# A helical minibinder at a methionine-centred site

A methionine on one of the target's helices lay at the heart of this site, with hydrophobic side chains around it and charged ones at the rim. The target was an ethyl tert-butyl ether degradation protein from Betaproteobacteria, and its partner a 71-residue minibinder. All structures and changes in binding described here came from computation, not measurement.

Target sequence: MEDRVVIKVSVYYPYTPDNRFDFTYYCNEHMPMVKDRLGDACQGIAVDRGISAEAPGSEPLYAAVCHLFFNSVEDFGAAFAPHEKEIMEDIPNYTDIKPVIQISEVLINARRSEHGPFHLHLPDTTA

Starting binder: NDNEKMAFEFLIQIIKAILLAFFRLNKRKGLKSFSEEQEKVLDKKFEDLKDRGGTREEFDELIEEFKREVQ

Predicted complex (target, then binder):
């Protein structure tokens, strides 16, 4: 039985008009390498291309966002440490954007199943 | 160069985020963790090391220092 994903590592690439982000390299070279290096510790990956913000004609707040899911912060740290040089050195191959990171506890991560009703299991958020 | 500086600064961000997240989650669980003042000390030490171009060994030592403080 697989453990539930507990934390999400989010890498945000802020949008500016002059910055470069090579999605072809990122999706076809960088992220497959990252997934391979992080191995079984990584429970999931989502990569987003920014589309828009709220104002008409506006550019997105972030050109790209990557979300990596782990069962714990320790699992991420242990999986990342042996490969950090290789992962970091690859960044200039796809972007000159200075990324920002946030680590979050995943409170809800629900998706519609292939066949059947969509169920939402609400967490206990009391502190 | 600018690309190498960007990559190194992001590595520092990642390491700081890992340490802060680990200890904040421990605090929620009632385990040994950092006070707000210790978090400020952690941030200051990493920023100072980044600003003067510290070696990877210096970063590794700093990481281990903070891990031991919670042990």
């Amino acid at each position: 039985m697989e453990d539930r994903v507990v934390i999400k590592v989010s890498v945000y690439y802020p949008y500016t008009p002059d910055n470069r982000f090579d999605f072809t390299y990122y999706c076809n070279e960088h992220m497959p390498m990252v997934k391979d290096r992080l191995g079984d510790a990584c429970q999931g990956i989502a990569v987003d291309r920014g589309i828009s913000a709220e104002a008409p004609g506006s550019e997105p707040l972030y050109a790209a966002v990557c979300h990596l899911f782990f069962n714990s912060v320790e699992d991420f740290g242990a999986a990342f440490a042996p490969h950090e040089k290789e992962i970091m050195e690859d960044i200039p191959n796809y972007t000159d954007i200075k990324p920002v990171i946030q680590i979050s506890e995943v409170l809800i991560n629900a998706r519609r199943s292939e066949h059947g009703p969509f169920h939402l299991h609400l967490p206990d958020t009391t502190a | 160069n600018d690309n190498e500086k960007m990559a190194f600064e992001f590595l520092i961000q990642i390491i700081k985020a890992i340490l802060l997240a680990f200890f904040r989650l421990n605090k929620r669980k009632g385990l040994k963790s950092f006070s707000e003042e210790q978090e400020k000390v952690l941030d200051k030490k990493f920023e100072d090391l980044k600003d003067r171009g510290g070696t990877r060994e210096e970063f590794d030592e700093l990481i281990e220092e903070f891990k031991r403080e919670v042990q």

The binder's first helix lay across that methionine, Met88. Residues numbered above 71 belong to the target, and lower numbers belong to the binder unless marked otherwise.

## The first helix over Met88

Round 1 combined A7F/E37R. Ala7 had rested against Met88, while Glu37 had no lasting contact with the target. The pair made predicted binding weaker. Phe7 reached Met88, Glu89 and Pro92, but Leu11 lost Phe80 and Met88, and Phe10 lost target Val11. The ring may have gained its contacts at its neighbours' expense.

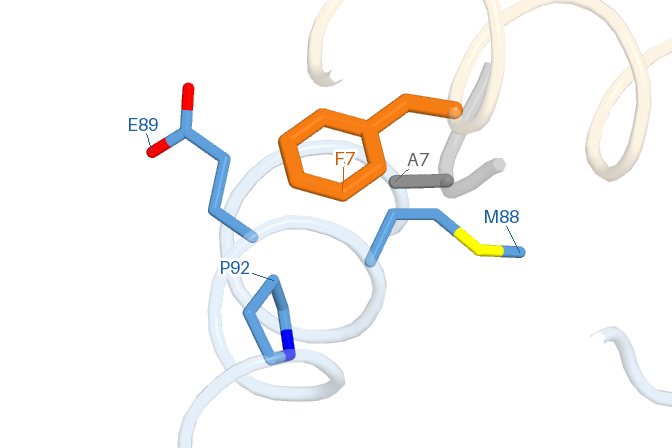
A7F beside target Met88, Glu89 and Pro92, with the old side chain gray, the new one orange and target residues blue. The close-ups each come from a single predicted structure, whose polar contacts are dashed; some don't hold up in repeat predictions, and the text doesn't count them.

Round 2, again from the starting design, tried A7F/K16R/D48N. Of the old residues, only Ala7 had a steady partner, Met88. The variant was predicted to bind less strongly than the best design so far. Phe7 made the same contacts as before, and Leu11 again left Phe80 and Met88. Arg16 and Asn48 found no partners, suggesting that this setting accommodated the ring poorly.

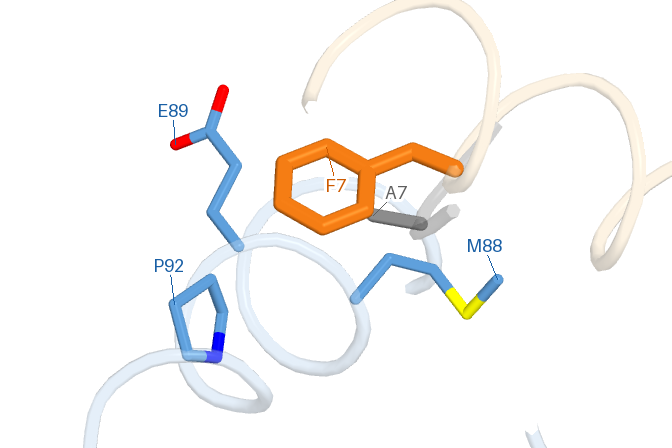
A7F with target Met88, Glu89 and Pro92.

Round 3 made F10G/A17L. Phe10 had nestled among target Val11, Met88, Ile91, Pro99 and Ile101, and Ala17 had touched Ile103. The replacements probably impaired binding severely. The binder could not be placed reliably, so its contacts were unknown. Glycine would empty a hydrophobic pocket and loosen the helix, while leucine might crowd Ile103.

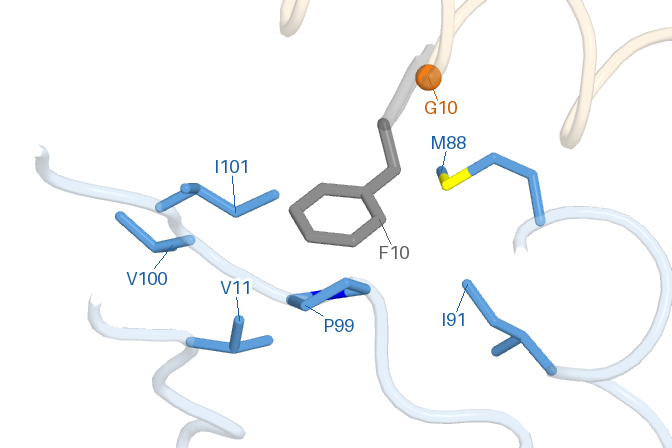
F10G among target Val11, Met88, Ile91, Pro99 and Ile101.

Round 4 introduced F22Y/R56Q. Phe22 had lain against Glu74, and Arg56 had formed a salt bridge with Glu84. In this binder, the pair did not appreciably alter predicted binding and was not kept. Tyr22 stayed on Glu74, Gln56 lost the bridge, and Leu25 gained target Val5. The bridge was perhaps worth little, as is common for ion pairs near water.

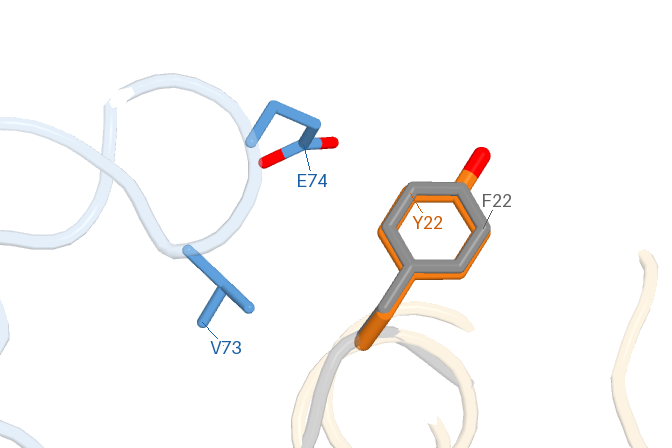
F22Y beside target Val73 and Glu74.

Round 5 brought together A7F/E37R/D48N, changing the alanine on Met88 and two acids without steady target contacts. Computed binding afterwards was, tentatively, reduced. Phe7 lay against Lys85 and Met88, and Leu11 once more lost Phe80 and Met88, a disturbance that the other replacements apparently did not offset.

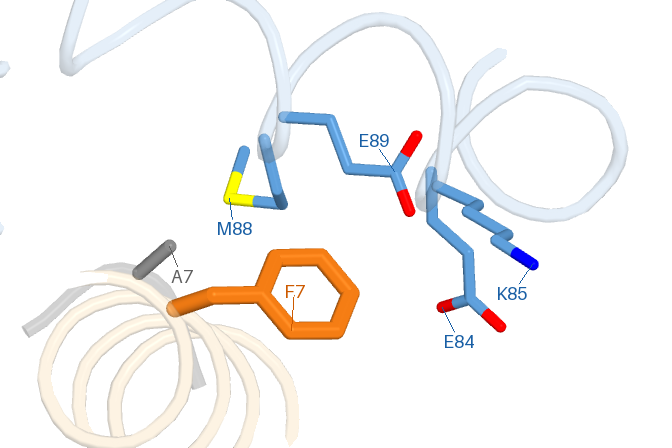
A7F with target Glu84, Lys85, Met88 and Glu89.

## The surface from Glu84 to Glu105

Round 6 tested E9W/L11N. Glu9 had paired with Lys98, and Leu11 had touched Phe80, Glu84 and Met88. The expected effect was stronger binding, and this became the best design so far. Trp9 had no steady partner, while Asn11 retained Glu84 and Met88. These contacts did not explain the gain, and neither replacement could be credited alone.

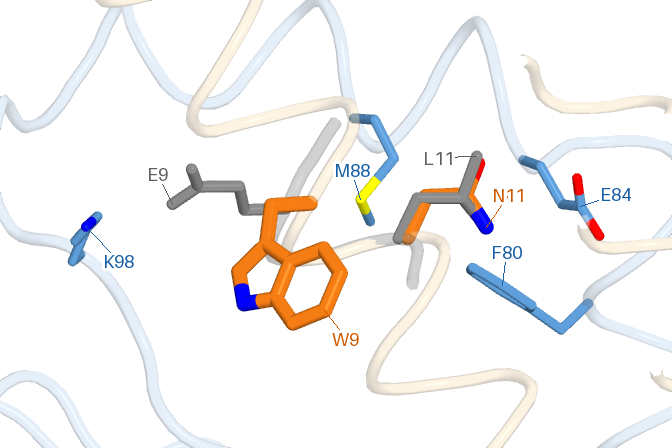
L11N and E9W with target Phe80, Glu84, Met88 and Lys98.

Round 7 added A7F/L49F/T55S to that design. Ala7 had touched Met88, whereas Leu49 and Thr55 had not engaged the target. The set made modelled binding weaker. Phe7 met Met88 and Glu89, but Met6 lost Ile91 and Arg28 lost Ala127, possibly because the helix shifted.

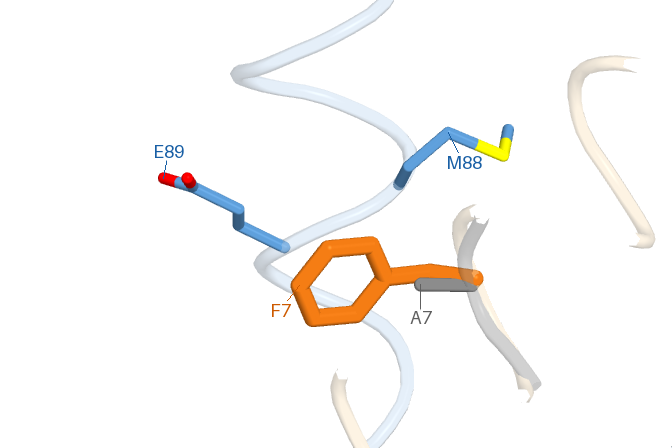
A7F against target Met88 and Glu89.

Round 8 made I18F/R28M/R56I. Ile18 had rested on Phe76, Arg28 had paired with Glu105 and touched Ala127, and Arg56 had paired with Glu84. The variant was predicted to bind far less strongly than the best design so far. No dependable arrangement emerged. Crowding near Phe76, the removal of charge pairs, or both could have been responsible.

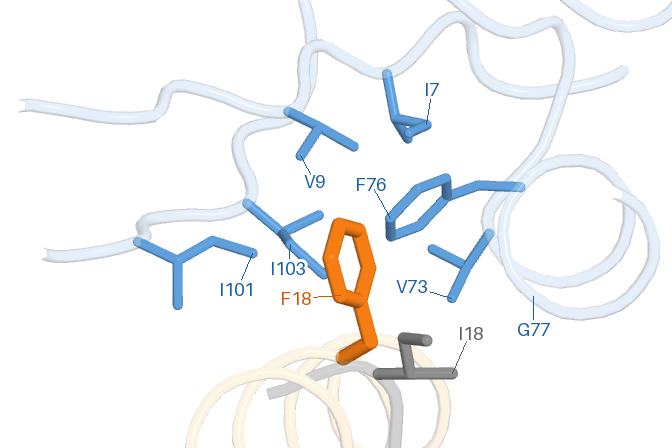
I18F, laid onto the earlier design's pose, near target Val73, Phe76, Gly77, Ile101 and Ile103.

Round 9 tried F10L/N11D/Q13V. Phe10 had filled its pocket between Met88 and Ile101, Asn11 had touched Glu84 and Met88, and Gln13 had grazed Ile101. By prediction, the set probably impaired binding greatly. The binder's position was uncertain, but leucine would fill less of the pocket, and aspartate would bring a negative charge towards Glu84.

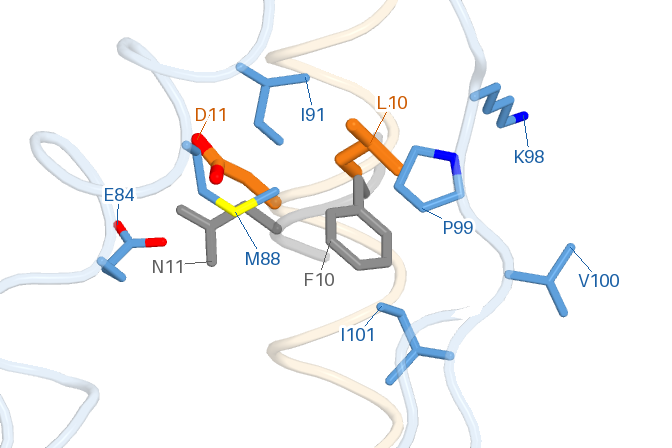
F10L and N11D with target Glu84, Met88, Ile91, Pro99 and Ile101.

Round 10 paired A7F/E39K. Ala7 had sat on Met88, and Glu39 had lacked a target partner. In this binder, the pair sharply reduced predicted binding. With no trustworthy model of the complex, contacts could not account for the size of the loss.

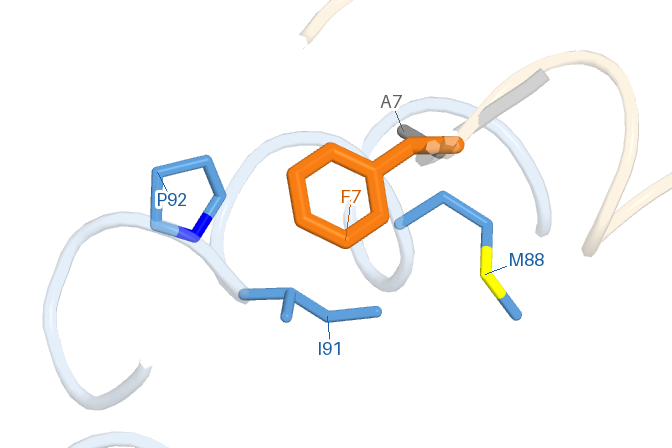
A7F near target Met88, Ile91 and Pro92.

Round 11 introduced N11F/A17V. Asn11 had touched Glu84 and Met88, and Ala17 had touched Ile103. Computed binding afterwards was, tentatively, much reduced. Phe11 kept only Glu84 and Val17 stayed on Ile103, while Met6 lost Ile91, Lys98 and Pro99. Extra bulk on the binding face may have tilted the start of the helix away.

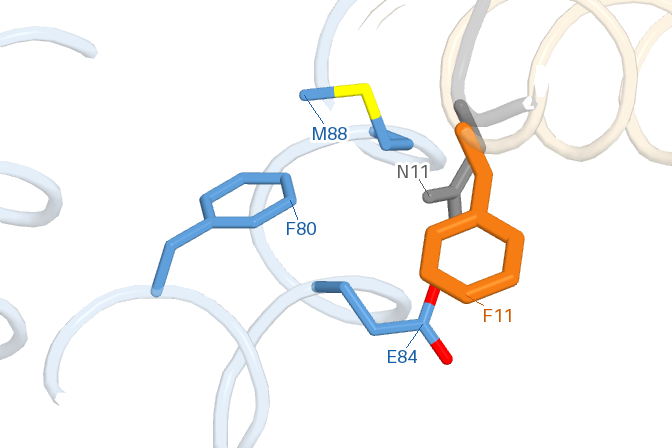
N11F beside target Phe80, Glu84 and Met88.

Round 12 made F8K/N11L/D51N. Only Asn11 had steadily touched the target, at Glu84 and Met88. The likely effect, as modelled, was weaker binding. The restored Leu11 regained Phe80 and Trp9 met Lys98, but Met6 lost Lys98 and Pro99, and Phe10 lost Val100. Those losses, or the removal of Phe8 from the binder's own packing, may have outweighed the gains.

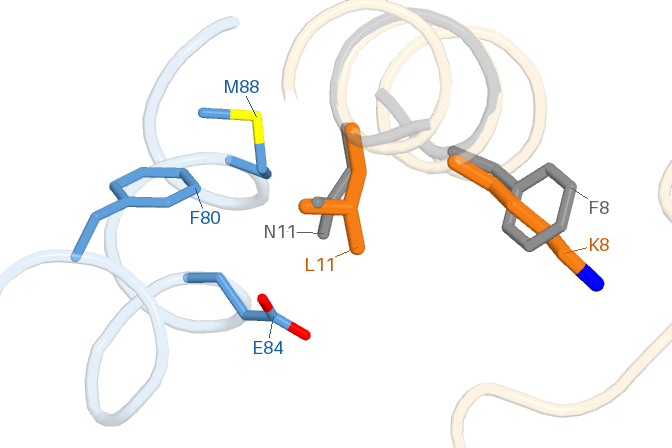
N11L and F8K with target Phe80, Glu84 and Met88.

## The target helix around Phe80 and its flanks

Round 13 combined A7F/N11L/K45M. Ala7 had touched Met88, Asn11 had touched Glu84 and Met88, and Lys45, on the second helix, had no steady partner. The set made predicted binding much stronger and was carried forward alongside Trp9.

Phe7 covered Met88, Glu89 and Pro92, Leu11 touched Glu84, and Met45 settled on Phe80 and Ala81. Glu37 also reached Glu74. A flexible, nonpolar methionine plausibly anchored the second helix on this hydrophobic patch, creating a setting that suited Phe7. K45M was the only replacement absent from earlier losing variants, but no variant isolated its contribution.

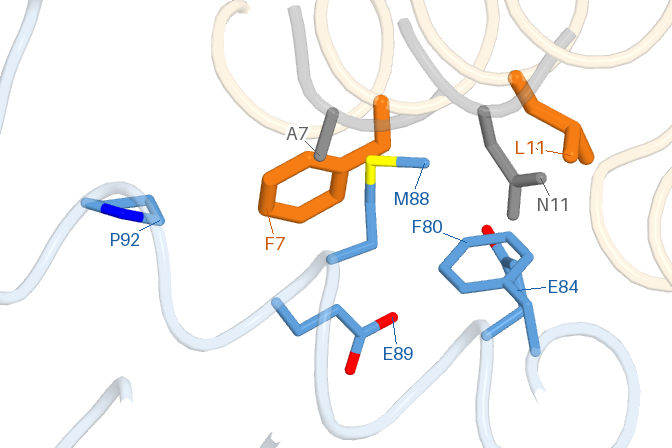
N11L and A7F with target Phe80, Glu84, Met88, Glu89 and Pro92.

Round 14 applied L11K/R28W to the new design. Leu11 had lain against Glu84, and Arg28 had paired with Glu105. The variant was predicted to bind far less strongly than the best design so far. Lys11 formed a salt bridge with Glu84 and touched Met88, while Trp28 only brushed Glu105. The new bridge may not have repaid the cost of partly burying a charge and losing the old pair.

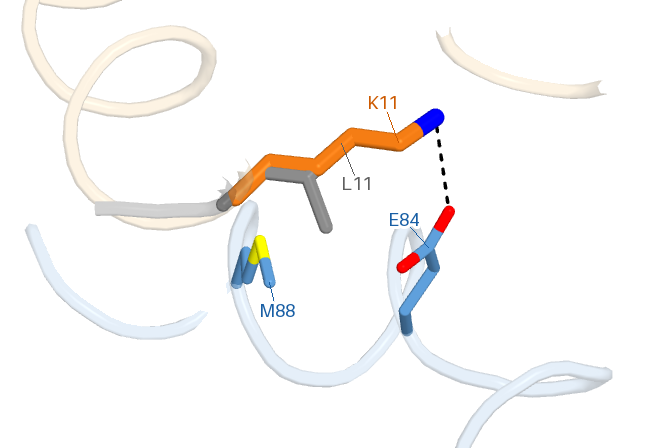
L11K beside target Glu84 and Met88.

Round 15 tested F10M/R28F/V41I. Phe10 had touched Met88, Ile91, Pro99 and Ile101; Arg28 had paired with Glu105; and Val41 had covered Glu74, Gly77 and Ala78. The set probably impaired binding, according to the model. Ile41 preserved the valine's contacts, but Met10 missed Ile101 and Phe28 found no partner. A less well filled pocket and the missing salt bridge were both plausible causes.

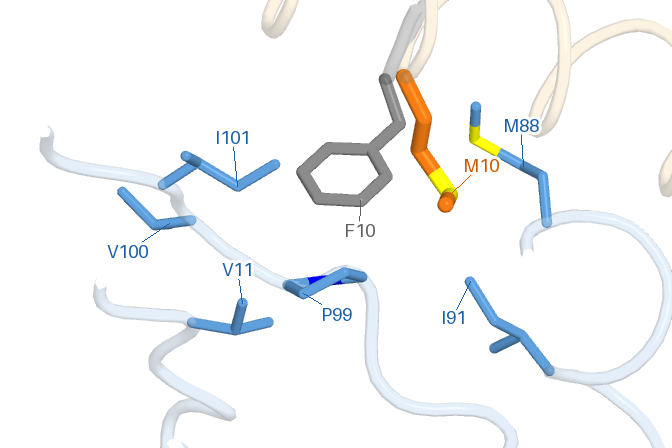
F10M among target Met88, Ile91, Pro99 and Ile101.

Round 16 made I14F/A21M/E37R. Ile14 had touched Phe76, Phe80 and Ile101, Ala21 had touched Val73, and Glu37 had lain on Glu74, near the similarly charged Asp75. In this binder, the set reduced predicted binding. Phe14 added Met88, Met21 stayed on Val73, and Arg37 paired with Asp75 and hydrogen-bonded to the Glu74 backbone. However, Arg37 also approached target Arg4, Val41 lost Glu74 and Asp48 lost Ala81. The larger side chains perhaps unseated the second helix.

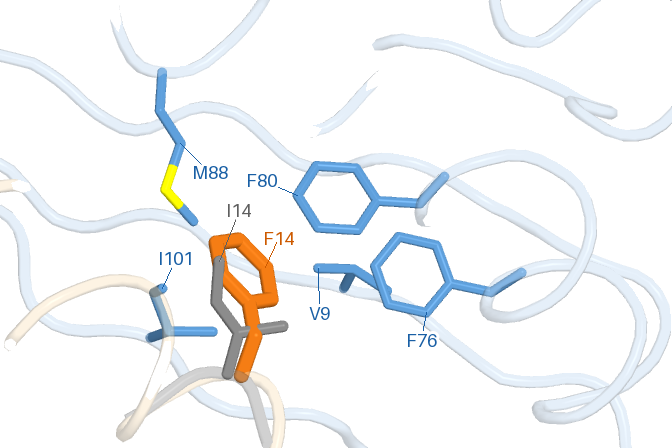
I14F among target Phe76, Phe80, Met88 and Ile101.

## The charged rim at Lys85 and Glu89

Round 17 tried F7Y/F22W/R52Y. Phe7 had covered Met88, Glu89 and Pro92; Phe22 had touched Val73 and Glu74; and Arg52 had formed salt bridges with Glu84 and Glu89. Computed binding afterwards was, tentatively, far lower. Trp22 added a hydrogen bond to Glu74, but Tyr7 lost Pro92, Tyr52 merely skimmed Lys85, and Met45 lost Ala81. Removing the positive charge between the glutamates was a likely contributor.

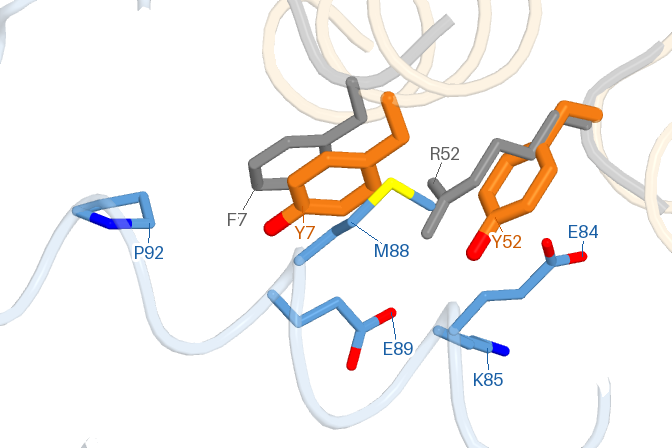
F7Y and R52Y with target Glu84, Lys85, Met88, Glu89 and Pro92.

Round 18 introduced F7I/D48E/T55S. Phe7 had spanned Met88, Glu89 and Pro92, Asp48 had touched Ala81 and the similarly charged Glu84, and Thr55 had no partner. Binding was expected to be neither stronger nor weaker, so the set was not adopted. Ile7 retained the ring's contacts, suggesting that aromaticity was dispensable there. Glu48 remained close to Glu84, and both it and Asp51 paired with Lys85, without net benefit.

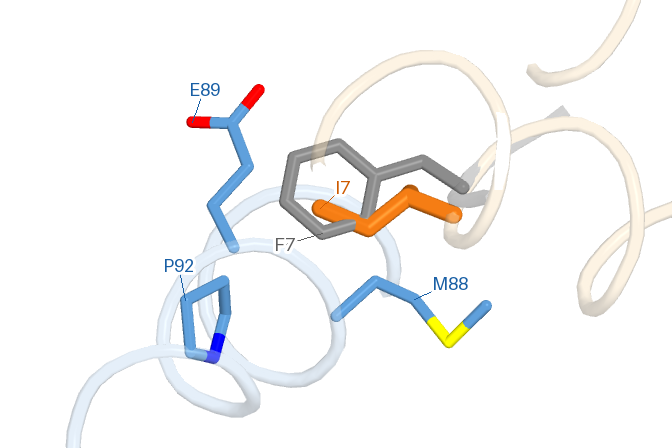
F7I against target Met88, Glu89 and Pro92.

## The interface as a whole

The best design overall came from round 13 and was predicted to bind far more strongly than the start, in a confidently modelled complex. It carried A7F/E9W/K45M, position 11 having returned to leucine.

Final binder: NDNEKMFFWFLIQIIKAILLAFFRLNKRKGLKSFSEEQEKVLDKMFEDLKDRGGTREEFDELIEEFKREVQ

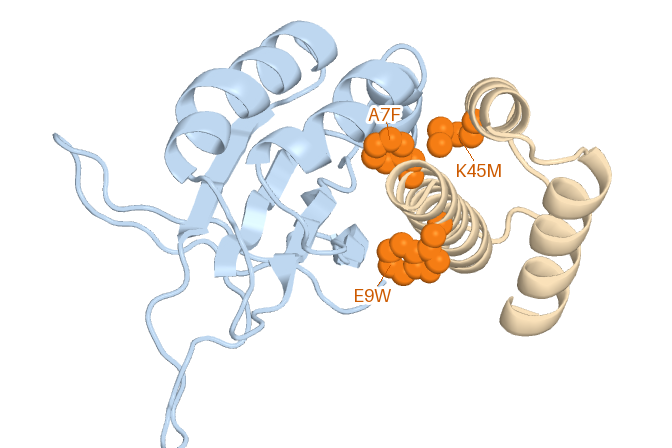
The whole final complex, with the target pale blue, the binder pale orange and side chains that differ from the start as orange spheres.

The predictions favored a hydrophobic face built from two helices. On the first, Phe10 filled the pocket beside Met88, Ile14 and Ile18 covered Phe76, and small alanines at 17 and 21 fitted against Ile103 and Val73. On the second, Val41 lay over Gly77 and Ala78, and nonpolar Met45 covered Phe80 and Ala81. Position 7 accepted phenylalanine or isoleucine, but bulk there succeeded only in the company of Trp9, Leu11 and Met45. At the acidic rim, the favored design kept Arg28 opposite Glu105 and Arg52 between Glu84 and Glu89.

The changes to avoid, all inferred from combined replacements, were shrinking Phe10, placing a charge or an aromatic ring at 11, enlarging 14, 17, 18 or 21, and exchanging Arg28 or Arg52 for uncharged residues. A new salt bridge or hydrogen bond was no guarantee of better predicted binding, particularly where existing contacts were lost along the way.